The target is a bacterial protein with an L,D-transpeptidase catalytic domain, the enzyme family that forms certain cross-links in the cell wall. Every structure and every binding result here is computed, not measured, so whether any of these designs really binds is unknown.

Target sequence: MVAIGSLCTIRMQAPVRVVARMRKTWFLLFLWIMFGLSPLAAEETPDIEIWLRERVGRFGDYEFPIIGGSAEYPTPVGAFQVEWKSRLWWSKQWNAPMPYAVFFYGGAAIHEGSLSSHSHGCVRVPASAARYIYNLAREKQTRVFVYP

The site is mostly strand: Leu88, Trp89, Trp90, Asn95, Ala96, Pro97 and Pro99, with Arg87 and Tyr100 in loops and Arg131 on a helix. It is a greasy, tryptophan-rich surface with positive charge beside it.

The binder is a 77-residue minibinder that docks through its first two helices.

Starting design: DDELSDRMVDAFMEWFERYGGDSPEVYLLLQAHHLFEERGGDDPEAQAAVEALLAQPPAESPFDRFFRRFAPDYPPQ

Backbone model:
Amino acid sequence: MVAIGSLCTIRMQAPVRVVARMRKTWFLLFLWIMFGLSPLAAEETPDIEIWLRERVGRFGDYEFPIIGGSAEYPTPVGAFQVEWKSRLWWSKQWNAPMPYAVFFYGGAAIHEGSLSSHSHGCVRVPASAARYIYNLAREKQTRVFVYP
Amino acid sequence: DDELSDRMVDAFMEWFERYGGDSPEVYLLLQAHHLFEERGGDDPEAQAAVEALLAQPPAESPFDRFFRRFAPDYPPQ
Repeated sequence: MVAIGSLCTIRMQAPVRVVARMRKTWFLLFLWIMFGLSPLAAEETPDIEIWLRERVGRFGDYEFPIIGGSAEYPTPVGAFQVEWKSRLWWSKQWNAPMPYAVFFYGGAAIHEGSLSSHSHGCVRVPASAARYIYNLAREKQTRVFVYP
Repeated sequence: DDELSDRMVDAFMEWFERYGGDSPEVYLLLQAHHLFEERGGDDPEAQAAVEALLAQPPAESPFDRFFRRFAPDYPPQ
């Protein structure tokens, strides 16, 4: 708690003399903003792309190996969006953990796991890839394209 | 904090491999992780509680106890 609620408020309200002194710097900052604007699209993530047959995934310029579901439990193919993320999710259906899970369609997610055998529909990736994807993907924004 | 949360995931995967998904230790660590993510990431008391949890050695499984007692060199721990 800001015990100095009277003294150290989030600095949203600078003292009057500080505001007045900032007039010249405010003008220079305004010019810098007007001529150096970053587009709002700069906050958007790249797309996550999964090629099931080639067993390769890509997130921007980062490429990583993957393995998808078996023929009995195929990974959904199509265009999706990251729905939600969990740093550690427990799959009750499969009685197994899903570290760094990035869910994109129902119960299907990209998560850390072994690439030695097919999954039950999720996209397994190596640990470093899973952490990278988890940290950068944004819920309800980052798109996921799964190609056969 | 993210670093401590990641350490909890690492510990979870290690305990899961060692004790199986139905062990009380694995279940409790999973619950502690979710609670920490929900309420405690920036709370020093929650951080200290998680640090203490991770510092306690996991309970020896009956499987490990059996091999330590009856076959200490195989398989290696």

In its model, binder Asp2, Asp6 and Glu37 form salt bridges with the target's Arg87, and Asp6 also hydrogen-bonds to Tyr100. Phe12, Met13 and Phe16 on helix 1 cover Leu88, Trp90, Pro97 and Pro99, while Leu30 and His33 on helix 2 cover Arg87, Leu88 and Trp90. Each round changes the incumbent, the best design so far.

Round 1 tries D6R + D10E + M13Q + F16L on helix 1. Computed binding goes down sharply, with no reliable docking, and the incumbent stays. Asp6 had paired with the target's Arg87, Met13 had covered Pro97 and Pro99, and Phe16 had covered Trp90 and Pro97; Asp10 only grazed Arg131. Arg6 probably hurts by facing Arg87 with like charge, though four changes came together.

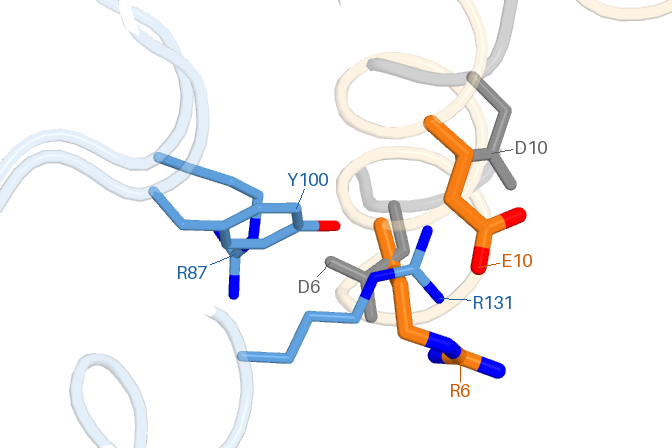
D6R and D10E laid onto the earlier design's pose, near Arg87, Tyr100 and Arg131 (old side chains gray, new ones orange, target residues blue). The close-ups each come from a single predicted structure, whose polar contacts are dashed; a bond that most other predictions lack is treated as absent in the text.

Round 2 tries S5V + F12L + F16S on helix 1, plus L30P on helix 2. Predicted binding is far weaker and the model finds no dependable pose, so the incumbent stays. Ser5 had touched the target's Arg87, and Phe12, Phe16 and Leu30 had all lain against Trp90. Proline within a helix tends to disrupt it, which makes L30P a likely contributor, but nothing isolates it.

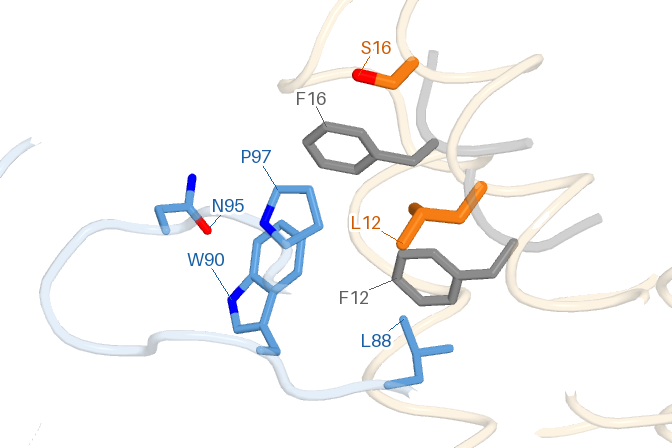
F12L and F16S in close-up, with the target's Leu88, Trp90, Asn95 and Pro97.

Round 3 tries F12I on helix 1 + E37R on helix 2. Again computed binding falls a long way and the docking is lost; the incumbent holds. Phe12 had covered the target's Leu88, Trp90 and Pro97, and Glu37 had formed a salt bridge with Arg87. E37R turns that attraction into a likely repulsion, though the share due to F12I is unknown.

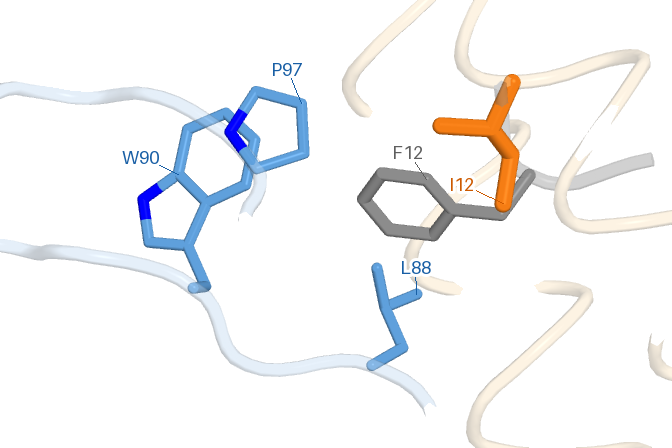
F12I in close-up, with the target's Leu88, Trp90 and Pro97.

Round 4 tries L30F + H33Y, both on helix 2. Predicted binding is stronger, and this design becomes the incumbent. Leu30 had touched the target's Leu88 and Trp90; Phe30 keeps both and adds Trp89. Tyr33 covers Arg87 and Leu88, as His33 did. Binder Val9 also gains Leu88, while Asp6 stops packing on Tyr100 but keeps its hydrogen bond. The larger aromatic surface at 30 plausibly helps, but the two changes aren't separated.

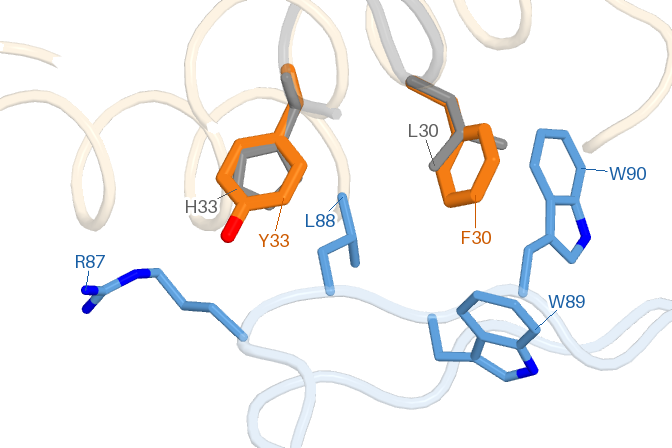
L30F and H33Y in close-up, with the target's Arg87, Leu88, Trp89 and Trp90.

Round 5 tries D10P + M13Y on helix 1. Computed binding drops steeply, without a trustworthy pose, and the incumbent stays. In the incumbent, Asp10 forms a salt bridge with the target's Arg131, and Met13 covers Pro97 and Pro99. Pro10 removes the charge and probably strains the helix; Tyr13 can't be judged separately.

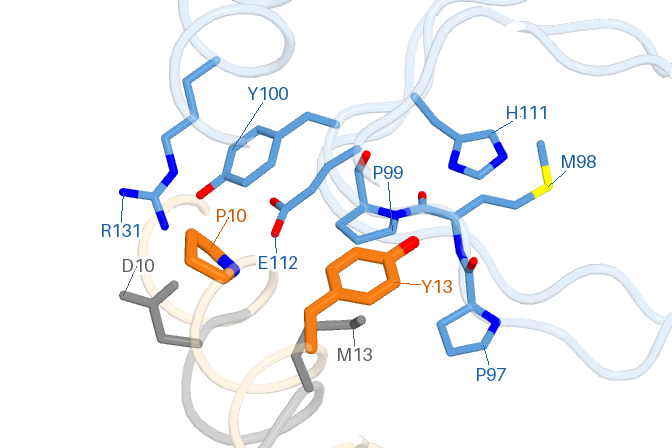
D10P and M13Y laid onto the earlier design's pose, with the target's Pro97, Met98, Pro99, Tyr100, His111, Glu112 and Arg131.

Round 6 tries D6P + D10E + F16V on helix 1, plus F30Y on helix 2. Predicted binding is much weaker, the docking is not resolved, and the incumbent stays. Asp6 had held the target's Arg87 and Tyr100, Asp10 had paired with Arg131, Phe16 had covered Trp90 and Pro97, and Phe30 had covered Leu88, Trp89 and Trp90. Pro6, which loses a charge and is a poor helix residue, is a reasonable suspect, not a proven one.

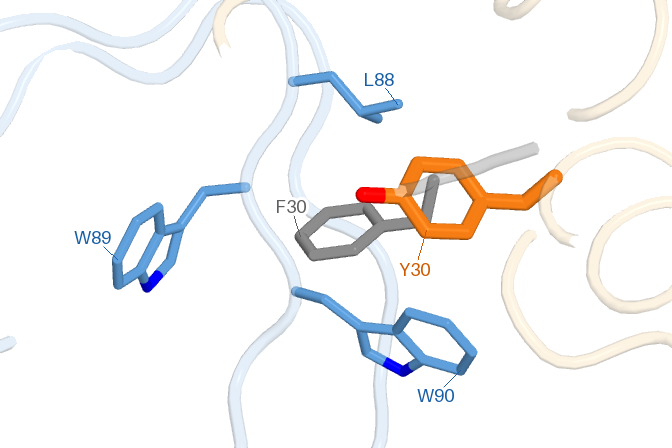
F30Y laid onto the earlier design's pose, with the target's Leu88, Trp89 and Trp90.

Round 7 tries F30M + H34E on helix 2. Computed binding goes down, plainly but not drastically, and the incumbent stays. Met30 keeps the target's Leu88 but loses both tryptophans that Phe30 touched. The His34 side chain had hydrogen-bonded to the backbone of Leu88; Glu34 makes no steady contact. Losing aromatic surface beside two tryptophans likely costs something, as may the lost hydrogen bond.

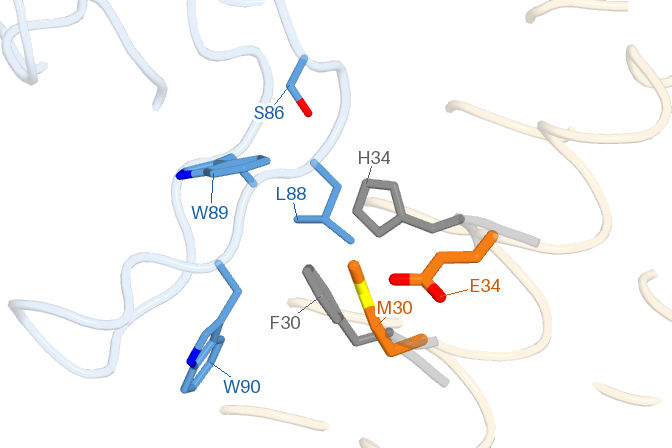
F30M and H34E in close-up, with the target's Ser86, Leu88, Trp89 and Trp90.

Round 8 tries D6Y + F16W on helix 1, plus V26P + F30N on helix 2. Predicted binding collapses, no credible pose emerges, and the incumbent stays. Asp6 had bridged to the target's Arg87, Phe16 had covered Trp90 and Pro97, Val26 had touched Trp90, and Phe30 had covered Leu88 and both tryptophans. Asn30 puts a small polar group where a large greasy one sat, which probably hurts, as may the helix proline.

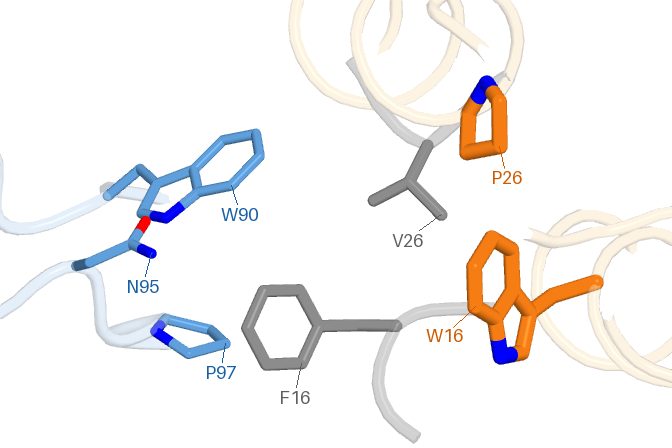
F16W and V26P laid onto the earlier design's pose, with the target's Trp90, Asn95 and Pro97.

Round 9 tries F12M on helix 1 + Y33F on helix 2. Computed binding is essentially unchanged, and the incumbent stays. Met12 keeps the target's Leu88 and Pro97 but gives up Trp90. Phe33 still covers Arg87 and Leu88, so the hydroxyl of Tyr33 seems to matter little. Elsewhere, Val9 gains Pro99 and Phe16 gains Ala96, which may offset the loss at 12.

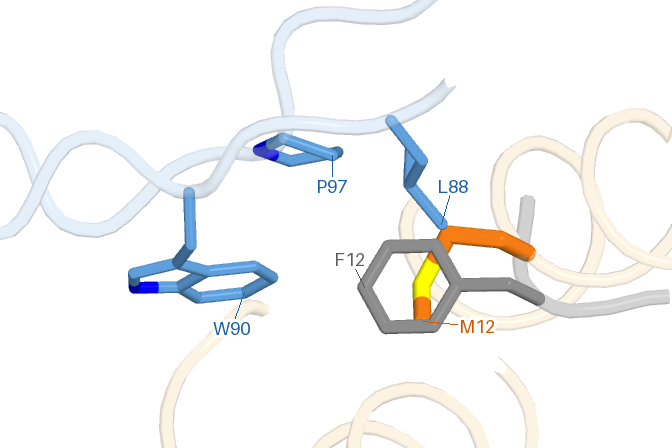
F12M in close-up, with the target's Leu88, Trp90 and Pro97.

Round 10 tries D6N + V9R on helix 1. Predicted binding is far weaker, with the docking unresolved, and the incumbent stays. Asp6 had paired with the target's Arg87, and Val9 had packed against Arg87, Leu88 and Tyr100. Together the changes remove a negative charge and add a positive one near Arg87, a likely electrostatic penalty.

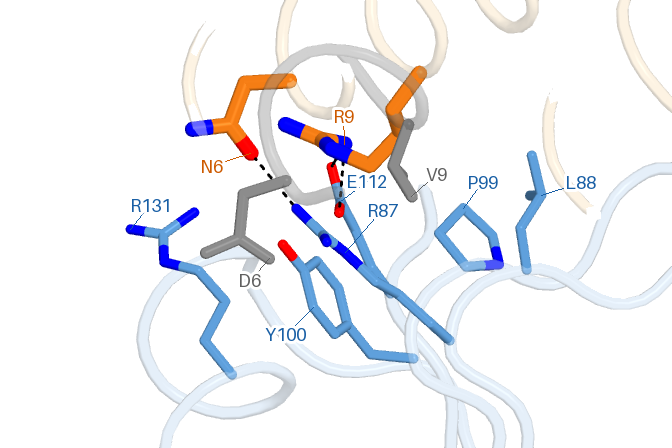
D6N and V9R in close-up, with the target's Arg87, Leu88, Pro99, Tyr100, Glu112 and Arg131.

Round 11 tries D6E on helix 1 + F30L on helix 2. Computed binding falls heavily, again with no firm pose, and the incumbent stays. Asp6 had held the target's Arg87 and Tyr100, and Phe30 had covered Leu88, Trp89 and Trp90. Glu6 keeps the charge and Leu30 is the starting residue, so the contacts don't explain so large a drop.

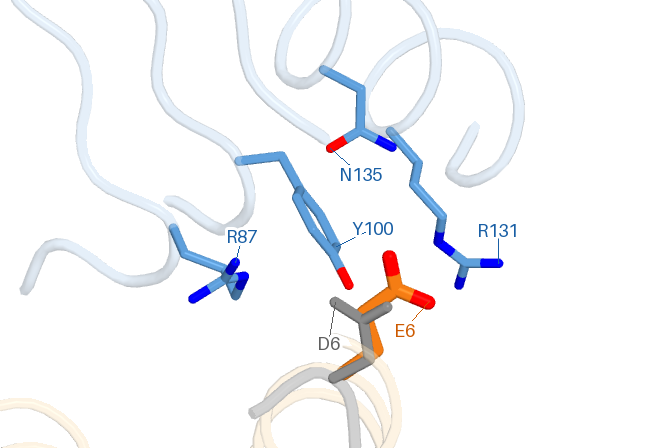
D6E in close-up, with the target's Arg87, Tyr100, Arg131 and Asn135.

Round 12 tries V9T + D10G + F16H on helix 1, plus F30H on helix 2. Predicted binding is drastically weaker, the pose is lost, and the incumbent stays. Val9 had packed on the target's Arg87, Leu88 and Tyr100, Asp10 had bridged to Arg131, and Phe16 and Phe30 had shared Trp90. Three greasy contacts become more polar at once, which probably suits this surface poorly.

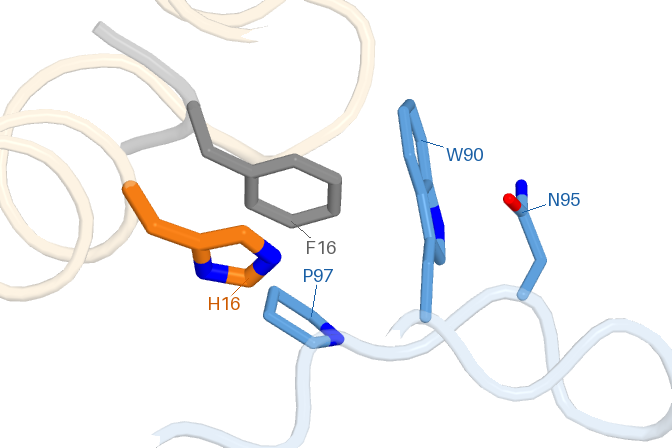
F16H laid onto the earlier design's pose, with the target's Trp90, Asn95 and Pro97.

Round 13 tries F12I + F16M on helix 1, plus Y27K + F30H on helix 2. Computed binding plunges, no stable docking is found, and the incumbent stays. All four original side chains had touched the target's Trp90. Lys27 and His30 likely make that cluster too polar, but the individual effects can't be separated.

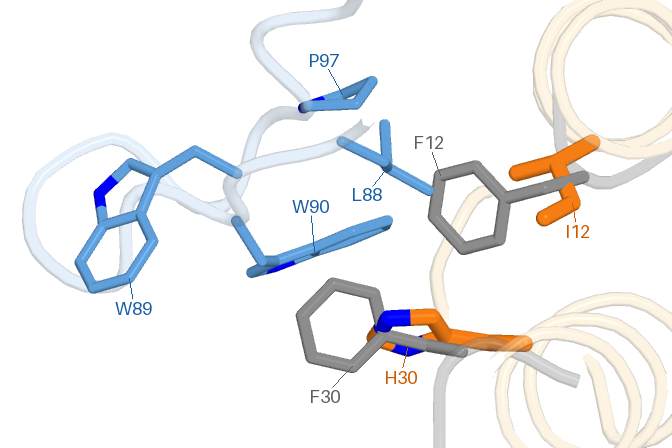
F12I and F30H in close-up, with the target's Leu88, Trp89, Trp90 and Pro97.

Round 14 tries D10S + F12H on helix 1. Predicted binding is weaker, though the binder still docks, and the incumbent stays. His12 keeps the target's Leu88, Trp90 and Pro97, as Phe12 had them. Ser10 makes no steady contact, so the salt bridge to Arg131 is gone. That lost charge pair may explain the decline, although the more polar His12 could contribute.

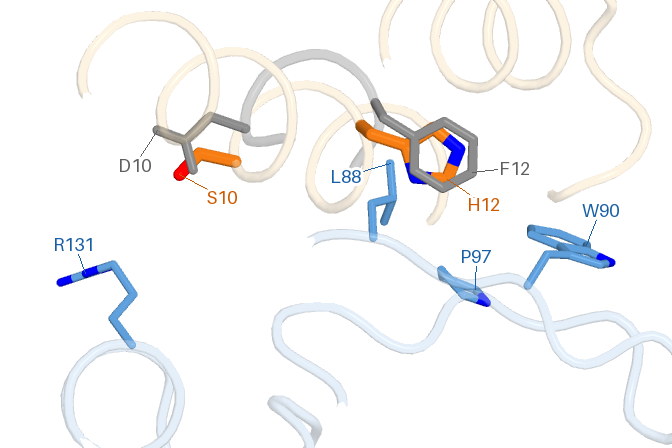
D10S and F12H in close-up, with the target's Leu88, Trp90, Pro97 and Arg131.

Round 15 tries M13L on helix 1 + G21K in the loop + Y27F + Y33G on helix 2. Computed binding drops severely, without a convincing pose, and the incumbent stays. Met13 had covered the target's Pro97 and Pro99, Tyr27 had touched Trp90, and Tyr33 had covered Arg87 and Leu88; Gly21 barely met Trp90. Gly33 has no side chain to cover anything, a probable part of the loss.

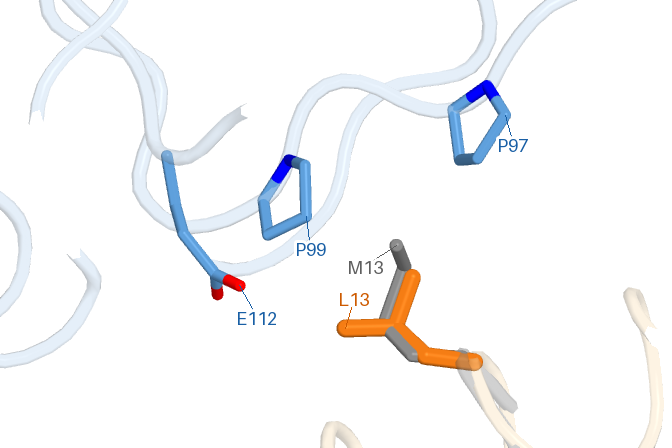
M13L in close-up, with the target's Pro97, Pro99 and Glu112.

Round 16 tries D2E + S5L on helix 1, plus L29M + Y33F on helix 2. Predicted binding comes out about level, and the incumbent stays. Glu2 only grazes the target's Arg87, where Asp2 had a salt bridge. Leu5 still touches Arg87, residue 29 makes no steady contact either way, and Phe33 again covers Arg87 and Leu88. Asp6 regains packing on Tyr100, which may balance the weaker contact at 2.

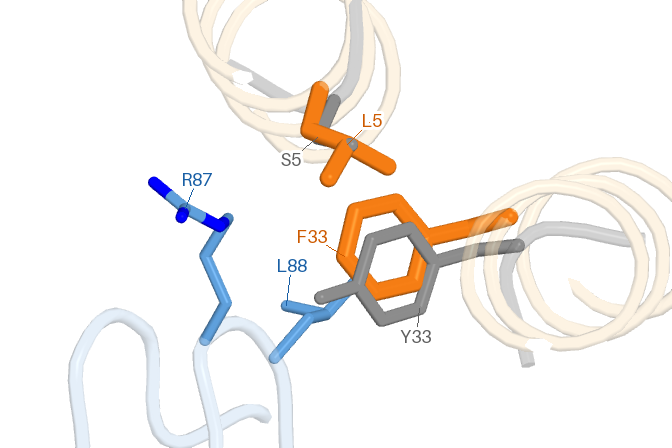
S5L and Y33F in close-up, with the target's Arg87 and Leu88.

Round 17 tries F12V + F16Y on helix 1, plus D64E + R65A on helix 4. Computed binding goes up by a large margin, and this design becomes the incumbent. Val12 keeps the target's Leu88 and Pro97 but leaves Trp90; Tyr16 keeps Pro97 and swaps Trp90 for Ala96. Val9 gains Pro99, and Asn95 now receives hydrogen-bonding contacts from both the Gly21 backbone and Asp22. Residues 64 and 65 touch nothing before or after. The new polar contacts at Asn95 may help, but no single change can claim the gain.

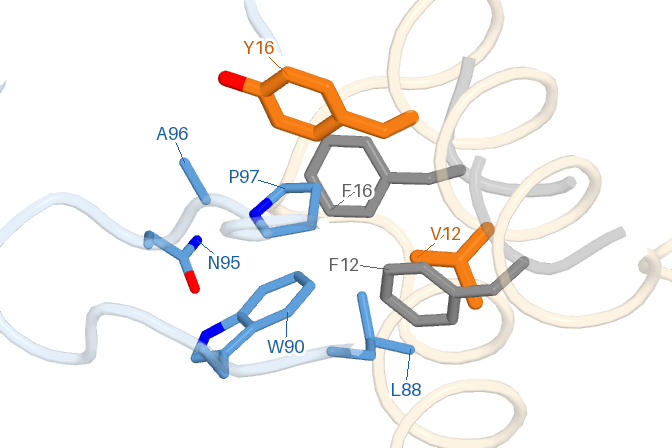
F12V and F16Y in close-up, with the target's Leu88, Trp90, Asn95, Ala96 and Pro97.

Round 18 tries V9S on helix 1 + G21L in the loop + F30S + Y33W on helix 2. Predicted binding is far weaker, the docking falls apart, and the incumbent stays. Val9 had covered the target's Arg87, Leu88, Pro99 and Tyr100, Gly21 had hydrogen-bonded to Asn95 through its backbone, Phe30 had covered Leu88 and both tryptophans, and Tyr33 had packed on and hydrogen-bonded to Arg87. Ser9 and Ser30 probably strip away too much greasy surface.

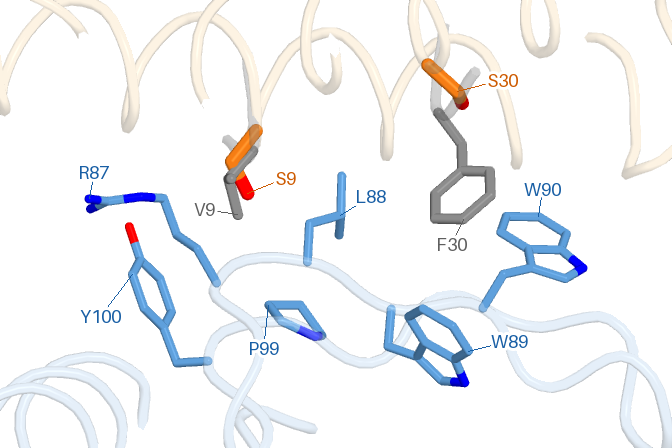
V9S and F30S laid onto the earlier design's pose, with the target's Arg87, Leu88, Trp89, Trp90, Pro99 and Tyr100.

The overall best is the round 17 design, which carries L30F + H33Y from round 4 and F12V + F16Y + D64E + R65A. Its predicted binding is far stronger than the start's, and its modelled interface is confident.

Best design: DDELSDRMVDAVMEWYERYGGDSPEVYLLFQAYHLFEERGGDDPEAQAAVEALLAQPPAESPFEAFFRRFAPDYPPQ

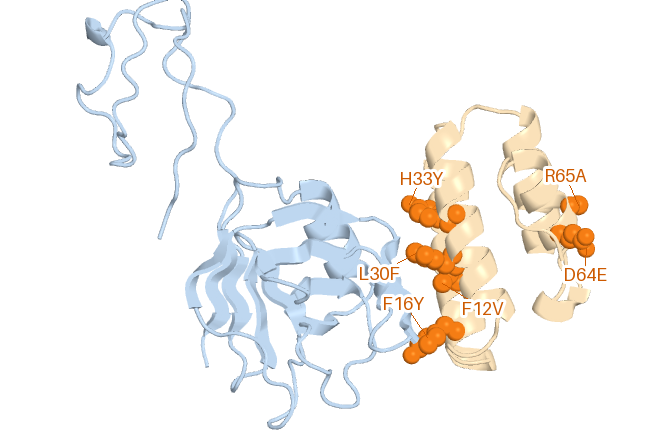
The whole final complex, target pale blue and binder pale orange, with side chains that differ from the start as orange spheres.

What does this target want? The predictions favor acids at binder positions 2 and 6, facing Arg87. Every replacement of Asp6 coincides with a collapse, even Glu, but always alongside other changes; D2E sits within an even result. Position 9 favors a small greasy residue: Arg, Thr and Ser all appear in failed combinations. Met13 covers Pro97 and Pro99, and no replacement tried there comes through, though none is tested alone.

On helix 2, Phe30 is the best-supported choice, lying across Leu88, Trp89 and Trp90, with Val26 and Tyr27 also against Trp90. Position 33 takes Tyr or Phe, and His34 adds a hydrogen bond to the backbone of Leu88. Positions 12 and 16 are subtler: Val12 and Tyr16 work together in the best design, Met12 is tolerated, and Ile12 appears only in failures, so size alone doesn't explain the pattern. Polar contacts from 21 and 22 to Asn95 look worth keeping.

The predictions advise against positive charge facing Arg87, proline inside the two docking helices, and small or polar side chains at 30. Asp10 is less certain: losing its bridge to Arg131 accompanies weaker predictions, yet that bridge isn't among the best design's listed contacts.